# Designing a minibinder against a bacterial ferredoxin

The surface that the binder covers on its target, a bacterial ferredoxin, is formed by two stretches of chain, each part loop and part helix. Together they present a mixture of nonpolar, polar and acidic side chains.

Target sequence: MAITKVWIEEGCTACGLCEDICPDIFKVQDGTTVVINDKYYAHEEGIREAAENCPVEVIQFTERRDD

Starting sequence of the 91-residue helical minibinder: SSYEEIIERVEELIEIAREAGLDDLAEDLREFKEDVEEGKDPKELIKELMRIFKKLKKAIKESDVDEERARIIKMAFAEIFKLLNRLRNRQ

Computed backbone of the complex, before any changes:
Amino acid sequence: MAITKVWIEEGCTACGLCEDICPDIFKVQDGTTVVINDKYYAHEEGIREAAENCPVEVIQFTERRDD
Amino acid sequence: SSYEEIIERVEELIEIAREAGLDDLAEDLREFKEDVEEGKDPKELIKELMRIFKKLKKAIKESDVDEERARIIKMAFAEIFKLLNRLRNRQ
């Protein structure tokens, strides 16, 4: 499985947890979180962990089967 | 002060945890509250709260806490994280 898209839905509280988990992908800016690059392949575990631990569940991603 | 607002939110969360039967969580939060009262570095407070939140997620998976109550507790954590992040950014 490979992550193909990552985005932040409305409702982010700017709590900073995702940035602490995966700073290469997530940055808290202007009261929300932004995705700061598209090198998802290098950071898939961090993206999954950030999404799993988001208290308000606003981190979403899509993935594609490799086979 | 921002520390005082955080303390108030933590006190509310402690009561919510106690009412949910999550006594270990309530105890961890009381210790966290003491560190906030001492004015510890917001970066260290965020680390402490993150550890507690991870324990909560494990406890929710293993327990009888219903989804509505779990959501309320998670939202309370999110608010406290937000206040800590704001405090850190003012420093």
């Amino acid at each position: 499985m490979a992550i193909t898209k990552v985005w932040i839905e409305e409702g982010c509280t700017a709590c900073g947890l995702c940035e602490d988990i995966c700073p290469d992908i997530f940055k808290v800016q202007d009261g929300t979180t932004v995705v700061i690059n598209d090198k998802y392949y290098a950071h898939e575990e961090g993206i999954r962990e950030a999404a799993e631990n988001c208290p308000v569940e606003v981190i979403q991603f899509t993935e594609r089967r490799d086979d | 002060s921002s520390y005082e607002e955080i303390i108030e939110r933590v006190e509310e969360l402690i009561e919510i945890a106690r009412e949910a039967g999550l006594d270990d969580l309530a105890e961890d939060l009381r210790e966290f509250k003491e560190d906030v009262e001492e004015g510890k570095d917001p970066k260290e407070l965020i680390k402490e709260l993150m550890r507690i939140f991870k324990k909560l997620k494990k406890a929710i998976k293993e327990s009888d806490v219903d989804e509505e109550r779990a959501r309320i507790i998670k939202m309370a954590f999110a608010e406290i994280f937000k206040l800590l992040n704001r405090l850190r950014n003012r420093q």

Every structure and every change in binding described here is a computational prediction, unconfirmed by experiment. Each design adds one mutation to the reference, meaning the best design so far, and is compared with it.

## Design 1

Q: Is Ala78Arg, in binder helix 4, predicted to be affinity-enhancing, affinity-reducing or affinity-neutral?

A: Affinity-reducing. A small side chain becomes long and charged, but neither version can be placed reliably on the target, so contacts cannot explain the loss. The starting design remains the reference.

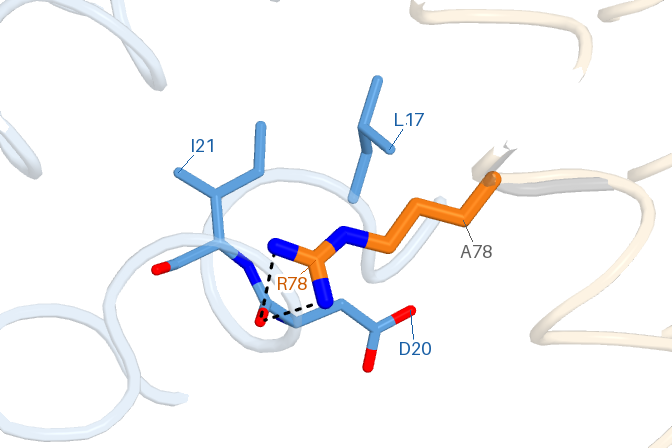
Ala78Arg, with the old binder laid onto the new pose, the old side chain in gray, the new one in orange and target Leu17, Asp20 and Ile21 in blue. In every panel, a dashed line is a polar contact in that particular model; the text goes by what most predictions agree on, which may be fewer bonds.

## Design 2

Q: Is the Lys57His variant, altered in binder helix 3, expected to bind less well than the reference?

A: Yes, less well. The binding arrangement is uncertain with either residue, which leaves the cause unknown. Lys57 stays.

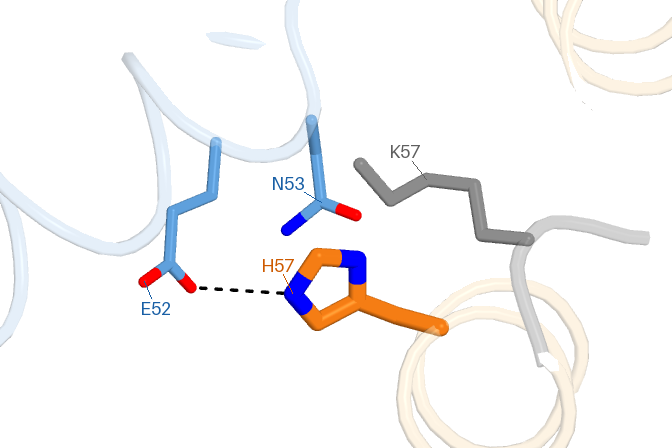
Lys57His, shown with target Glu52 and Asn53.

## Design 3

Q: In which direction does predicted affinity move with Phe53Asn, in binder helix 3?

A: Upward. With phenylalanine, the binder has no dependable placement. The new asparagine forms a hydrogen bond to the backbone of the target's own Asn53, which suggests that a small polar group suits this spot better than a bulky ring. This design becomes the reference.

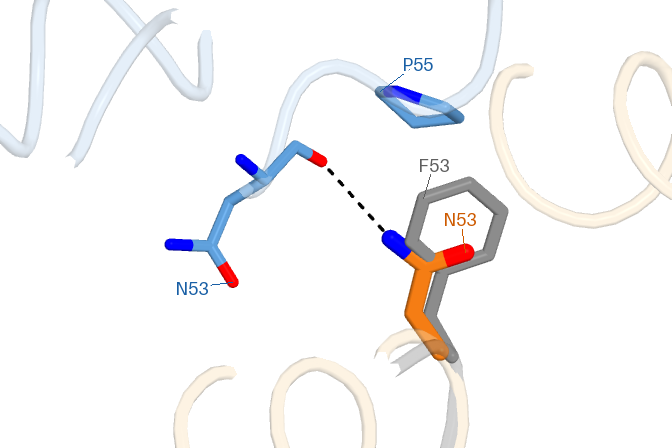
Phe53Asn, with the old binder laid onto the new pose, beside target Asn53 and Pro55.

## Design 4

Q: Which label fits the predicted effect of Glu15Arg, in binder helix 1: beneficial, detrimental or neutral?

A: Neutral. Neither side chain keeps up any contact with the target, which probably explains why even a charge reversal matters so little. The mutation is not kept.

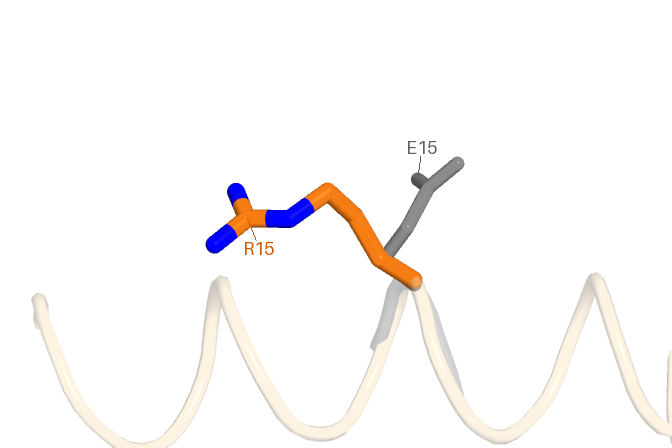
Glu15Arg, with no target residue near enough to draw.

## Design 5

Q: Does Asn85Leu, in binder helix 4, count as enhancing, reducing or neutral for computed affinity?

A: Enhancing, by a large margin. Asparagine only grazes target Cys15 and Gly16, whereas leucine rests against Gly16, Leu17 and Asp20. A nonpolar side chain probably fills this patch without the cost of stripping water from an amide.

The gain comes even though binder Met50 loses contact with target Leu17 and Ile21, and binder Phe81 with target Cys15. The reference now carries both Phe53Asn and Asn85Leu.

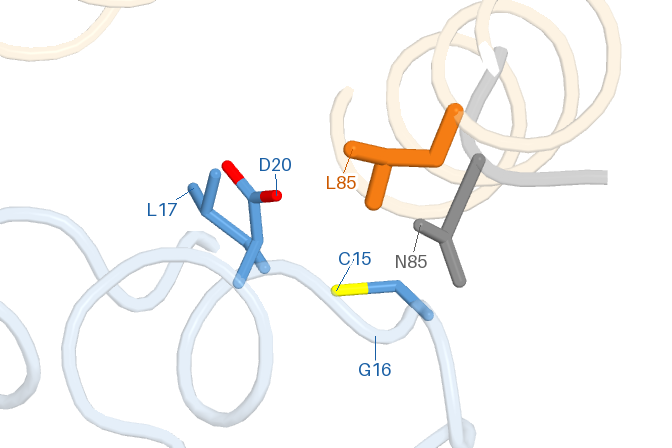
Asn85Leu, shown with target Cys15, Gly16, Leu17 and Asp20.

## Design 6

Q: Does the model have Lys82Ala, in binder helix 4, binding less well than the reference?

A: No, about as well. Alanine lies against target Cys15 as lysine does, so this contact seems to need neither length nor charge. The reference is unchanged.

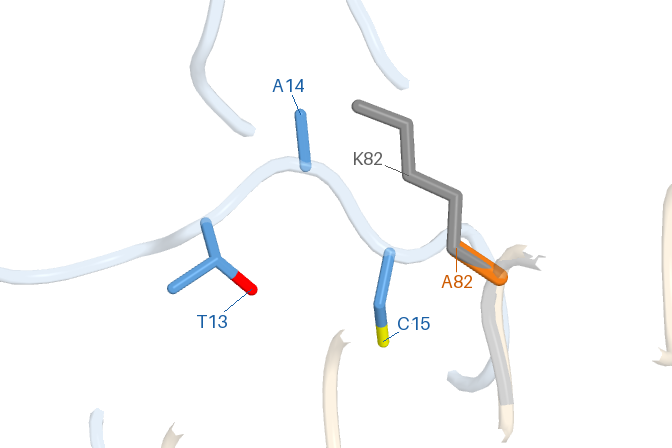
Lys82Ala, shown with target Thr13, Ala14 and Cys15.

## Design 7

Q: Which way does computed affinity go with Leu85Phe, in binder helix 4?

A: Downward. Phenylalanine keeps leucine's contacts with target Gly16, Leu17 and Asp20 and adds Cys15, while binder Met50 trades target Asn53 for Leu17. The rigid ring may fit less comfortably than leucine despite touching more of the target. Leu85 is retained.

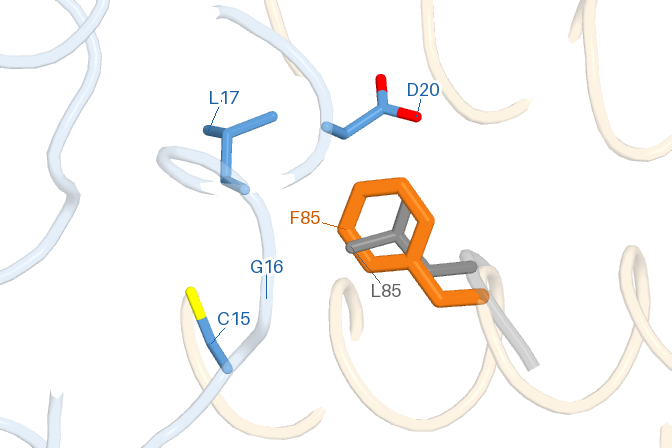
Leu85Phe, shown with target Cys15, Gly16, Leu17 and Asp20.

## Design 8

Q: Is Asn89Arg, in binder helix 4, predicted to be beneficial, detrimental or neutral?

A: Neutral. Neither residue engages the target consistently, so the added charge apparently finds no partner. Asn89 stays.

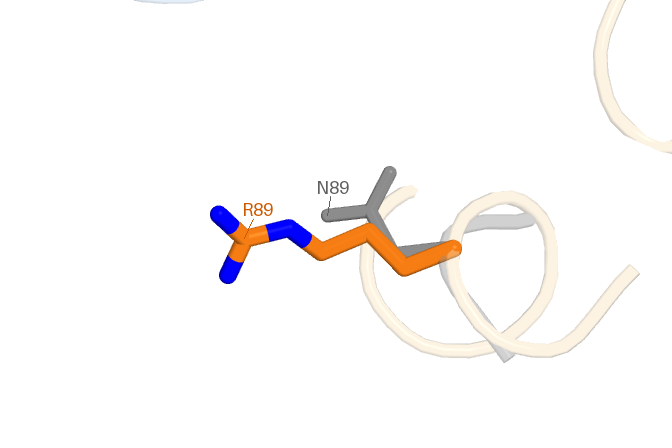
Asn89Arg, with no target residue within drawing range.

## Design 9

Q: Is Arg88Lys, in binder helix 4, modelled as affinity-enhancing, affinity-reducing or affinity-neutral?

A: Affinity-neutral. Both residues form a salt bridge with target Asp20, so either positive group appears to serve. Binder Met50 also gains contact with target Leu17, without evident benefit. The reference keeps Arg88.

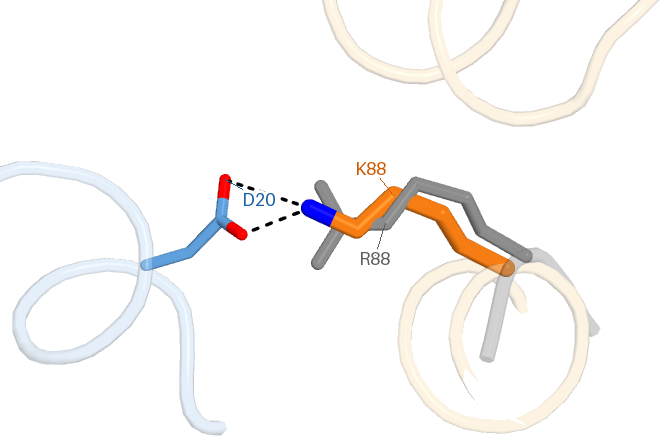
Arg88Lys, shown with target Asp20.

## Design 10

Q: Is the Ala20Val variant, altered in binder helix 1, predicted to bind less well than the reference?

A: No, about equally well. Neither alanine nor the larger valine makes lasting contact with the target, and the extra bulk seems tolerated. The mutation is set aside.

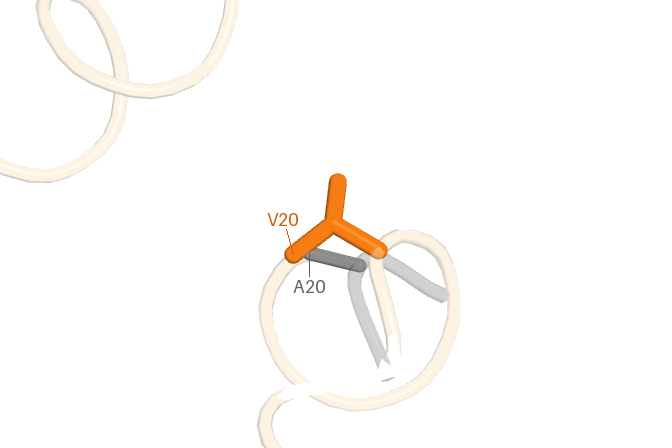
Ala20Val, with no target residue close enough to appear.

## Design 11

Q: Where does expected affinity move with Leu13Ala, in binder helix 1?

A: Essentially nowhere. The position has no persistent target contact before or after, so shortening it presumably takes nothing from the interface. The binder keeps Leu13.

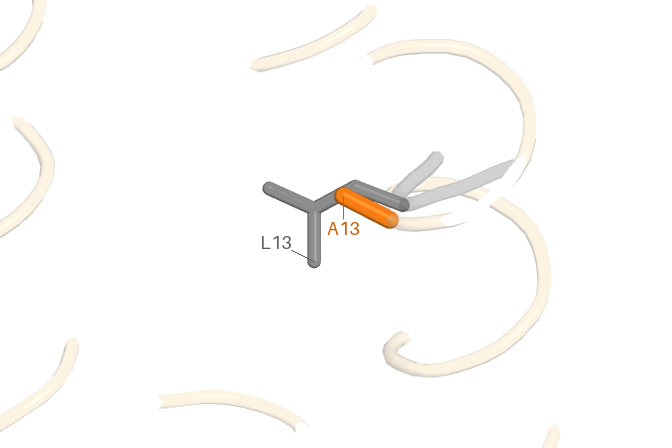
Leu13Ala, with the target too distant to draw.

## Design 12

Q: Which describes the computed effect of Lys82Ser, in binder helix 4: beneficial, detrimental or neutral?

A: Neutral. Serine preserves lysine's contact with target Cys15. Charged, small nonpolar and small polar residues thus fare alike here, pointing to a permissive position. Lys82 remains.

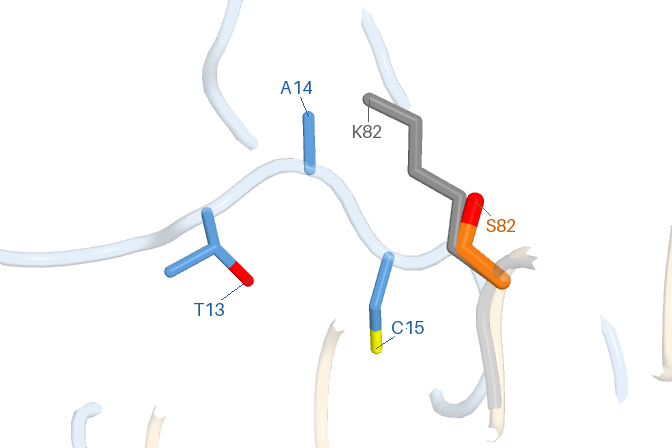
Lys82Ser, shown with target Thr13, Ala14 and Cys15.

## Design 13

Q: Is Lys74Leu, in binder helix 4, expected to enhance affinity, reduce it or leave it alone?

A: To reduce it, and sharply. Lysine forms a salt bridge with target Glu57, while leucine merely brushes Pro55 and Val56. Losing the charge pair is the likely cause, and a new contact between binder Lys57 and target Pro55 does not make up for it. The mutation is dropped.

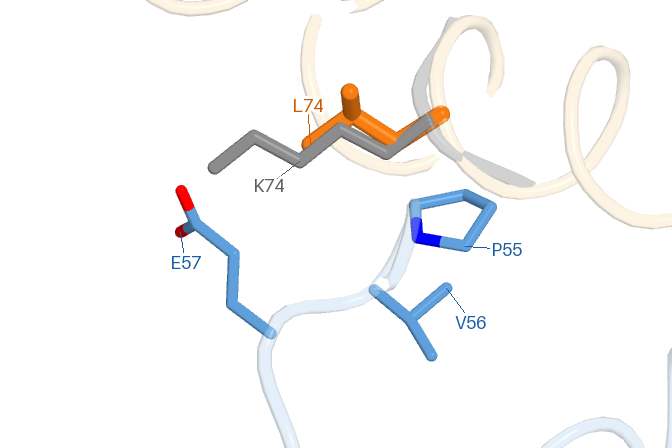
Lys74Leu, shown with target Pro55, Val56 and Glu57.

## Design 14

Q: Is predicted binding weaker than the reference's with Phe77Leu, in binder helix 4?

A: No, it is much the same. Phenylalanine only skims target Pro55, and leucine has no regular target contact, so the ring probably contributes little at the interface. Phe77 stays.

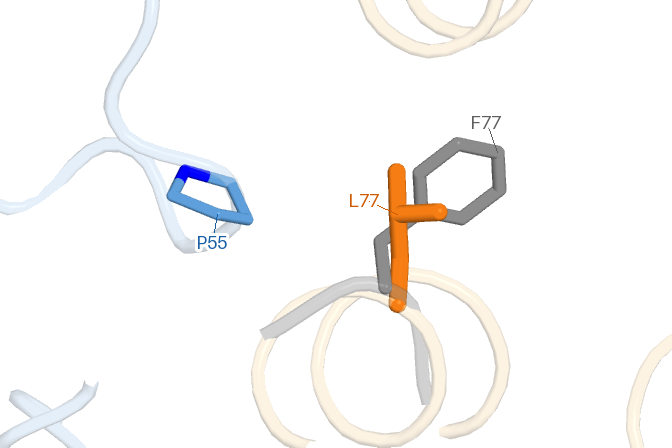
Phe77Leu, shown with target Pro55.

## Design 15

Q: In which direction does Lys57Leu, in binder helix 3, shift modelled affinity?

A: Neither; it roughly stays put. Leucine still leans on target Glu57 but lacks lysine's hydrogen bonds to the backbone of target Glu52 and Cys54. Binder Leu85 also loses target Leu17.

Meanwhile, binder Met50, Asn53 and Lys54 gain packing against target Leu17, Pro55 and Asn53, respectively, which may offset those losses. The reference keeps Lys57.

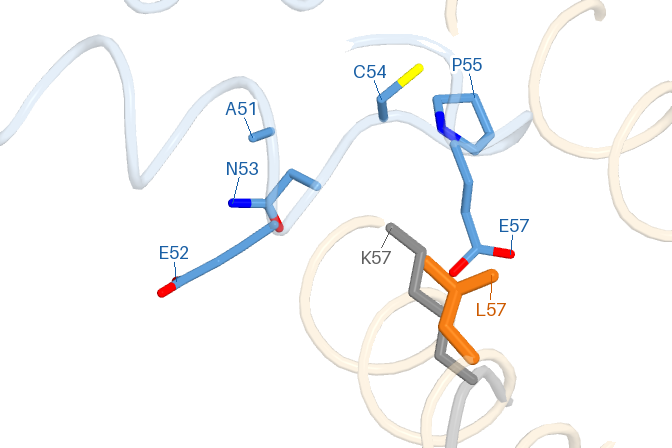
Lys57Leu, shown with target residues including Glu52, Cys54, Pro55 and Glu57.

## Design 16

Q: Is the prediction for Lys74Val, in binder helix 4, beneficial, detrimental or neutral?

A: Detrimental. Valine sits against target Val56 but cannot form lysine's salt bridge with Glu57. Binder Lys57 now pairs with that glutamate, and binder Met75 meets target Thr13. These new contacts may explain why the loss is milder than with leucine. Lys74 is retained.

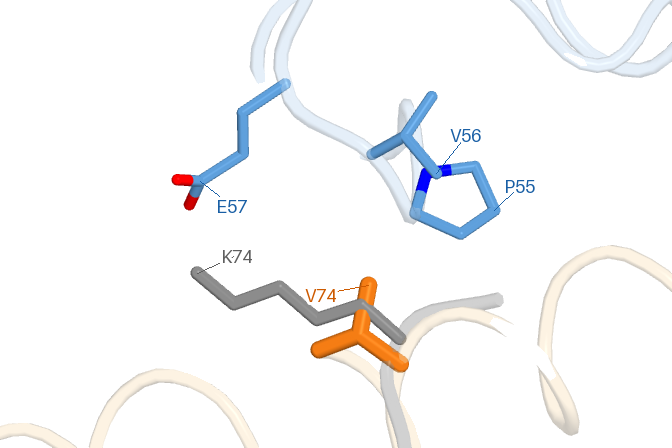
Lys74Val, shown with target Pro55, Val56 and Glu57.

## The resulting binder

The best overall is design 5, which carries Phe53Asn and Asn85Leu. It is predicted to bind far better than the starting design, and its interface is modelled with confidence.

Final sequence: SSYEEIIERVEELIEIAREAGLDDLAEDLREFKEDVEEGKDPKELIKELMRINKKLKKAIKESDVDEERARIIKMAFAEIFKLLLRLRNRQ

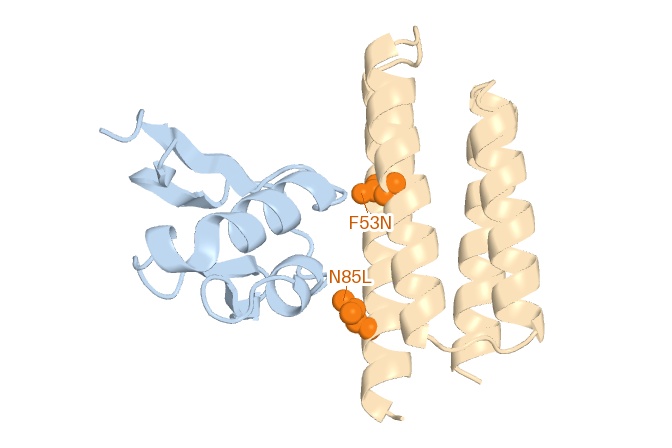
The whole final complex, with the target in pale blue, the binder in pale orange and the side chains introduced by Phe53Asn and Asn85Leu as orange spheres.

## What this target wants from a binder

The predictions favor nonpolar packing from binder helix 4. At position 85, leucine on target Gly16, Leu17 and Asp20 outperforms both polar asparagine and larger phenylalanine. Alongside it, binder Phe81 covers target Leu17 and Pro55, though its importance is untested, and the small binder Ala78 meets target Thr13 and Pro55.

They also favor positive charges facing the target's acidic residues. The clearest case is binder Lys74 with target Glu57. At binder position 88, either arginine or lysine pairs with target Asp20. Binder Lys54 pairs with target Glu52, although no mutation probes that bridge.

In binder helix 3, asparagine is preferred to phenylalanine at position 53, plausibly for its hydrogen bond to the target backbone. Binder Met50 rests on target Asn53, and binder Lys57 adds further backbone hydrogen bonds, though leucine there does about as well. The mutations tried at binder positions 13, 15, 20, 77, 82 and 89 make little difference.

The predictions argue against Ala78Arg and Lys57His, but both are tested only in the starting design, whose placement is uncertain. The firmer advice is to avoid phenylalanine or asparagine at binder position 85 and, above all, to avoid trading Lys74 for a nonpolar side chain.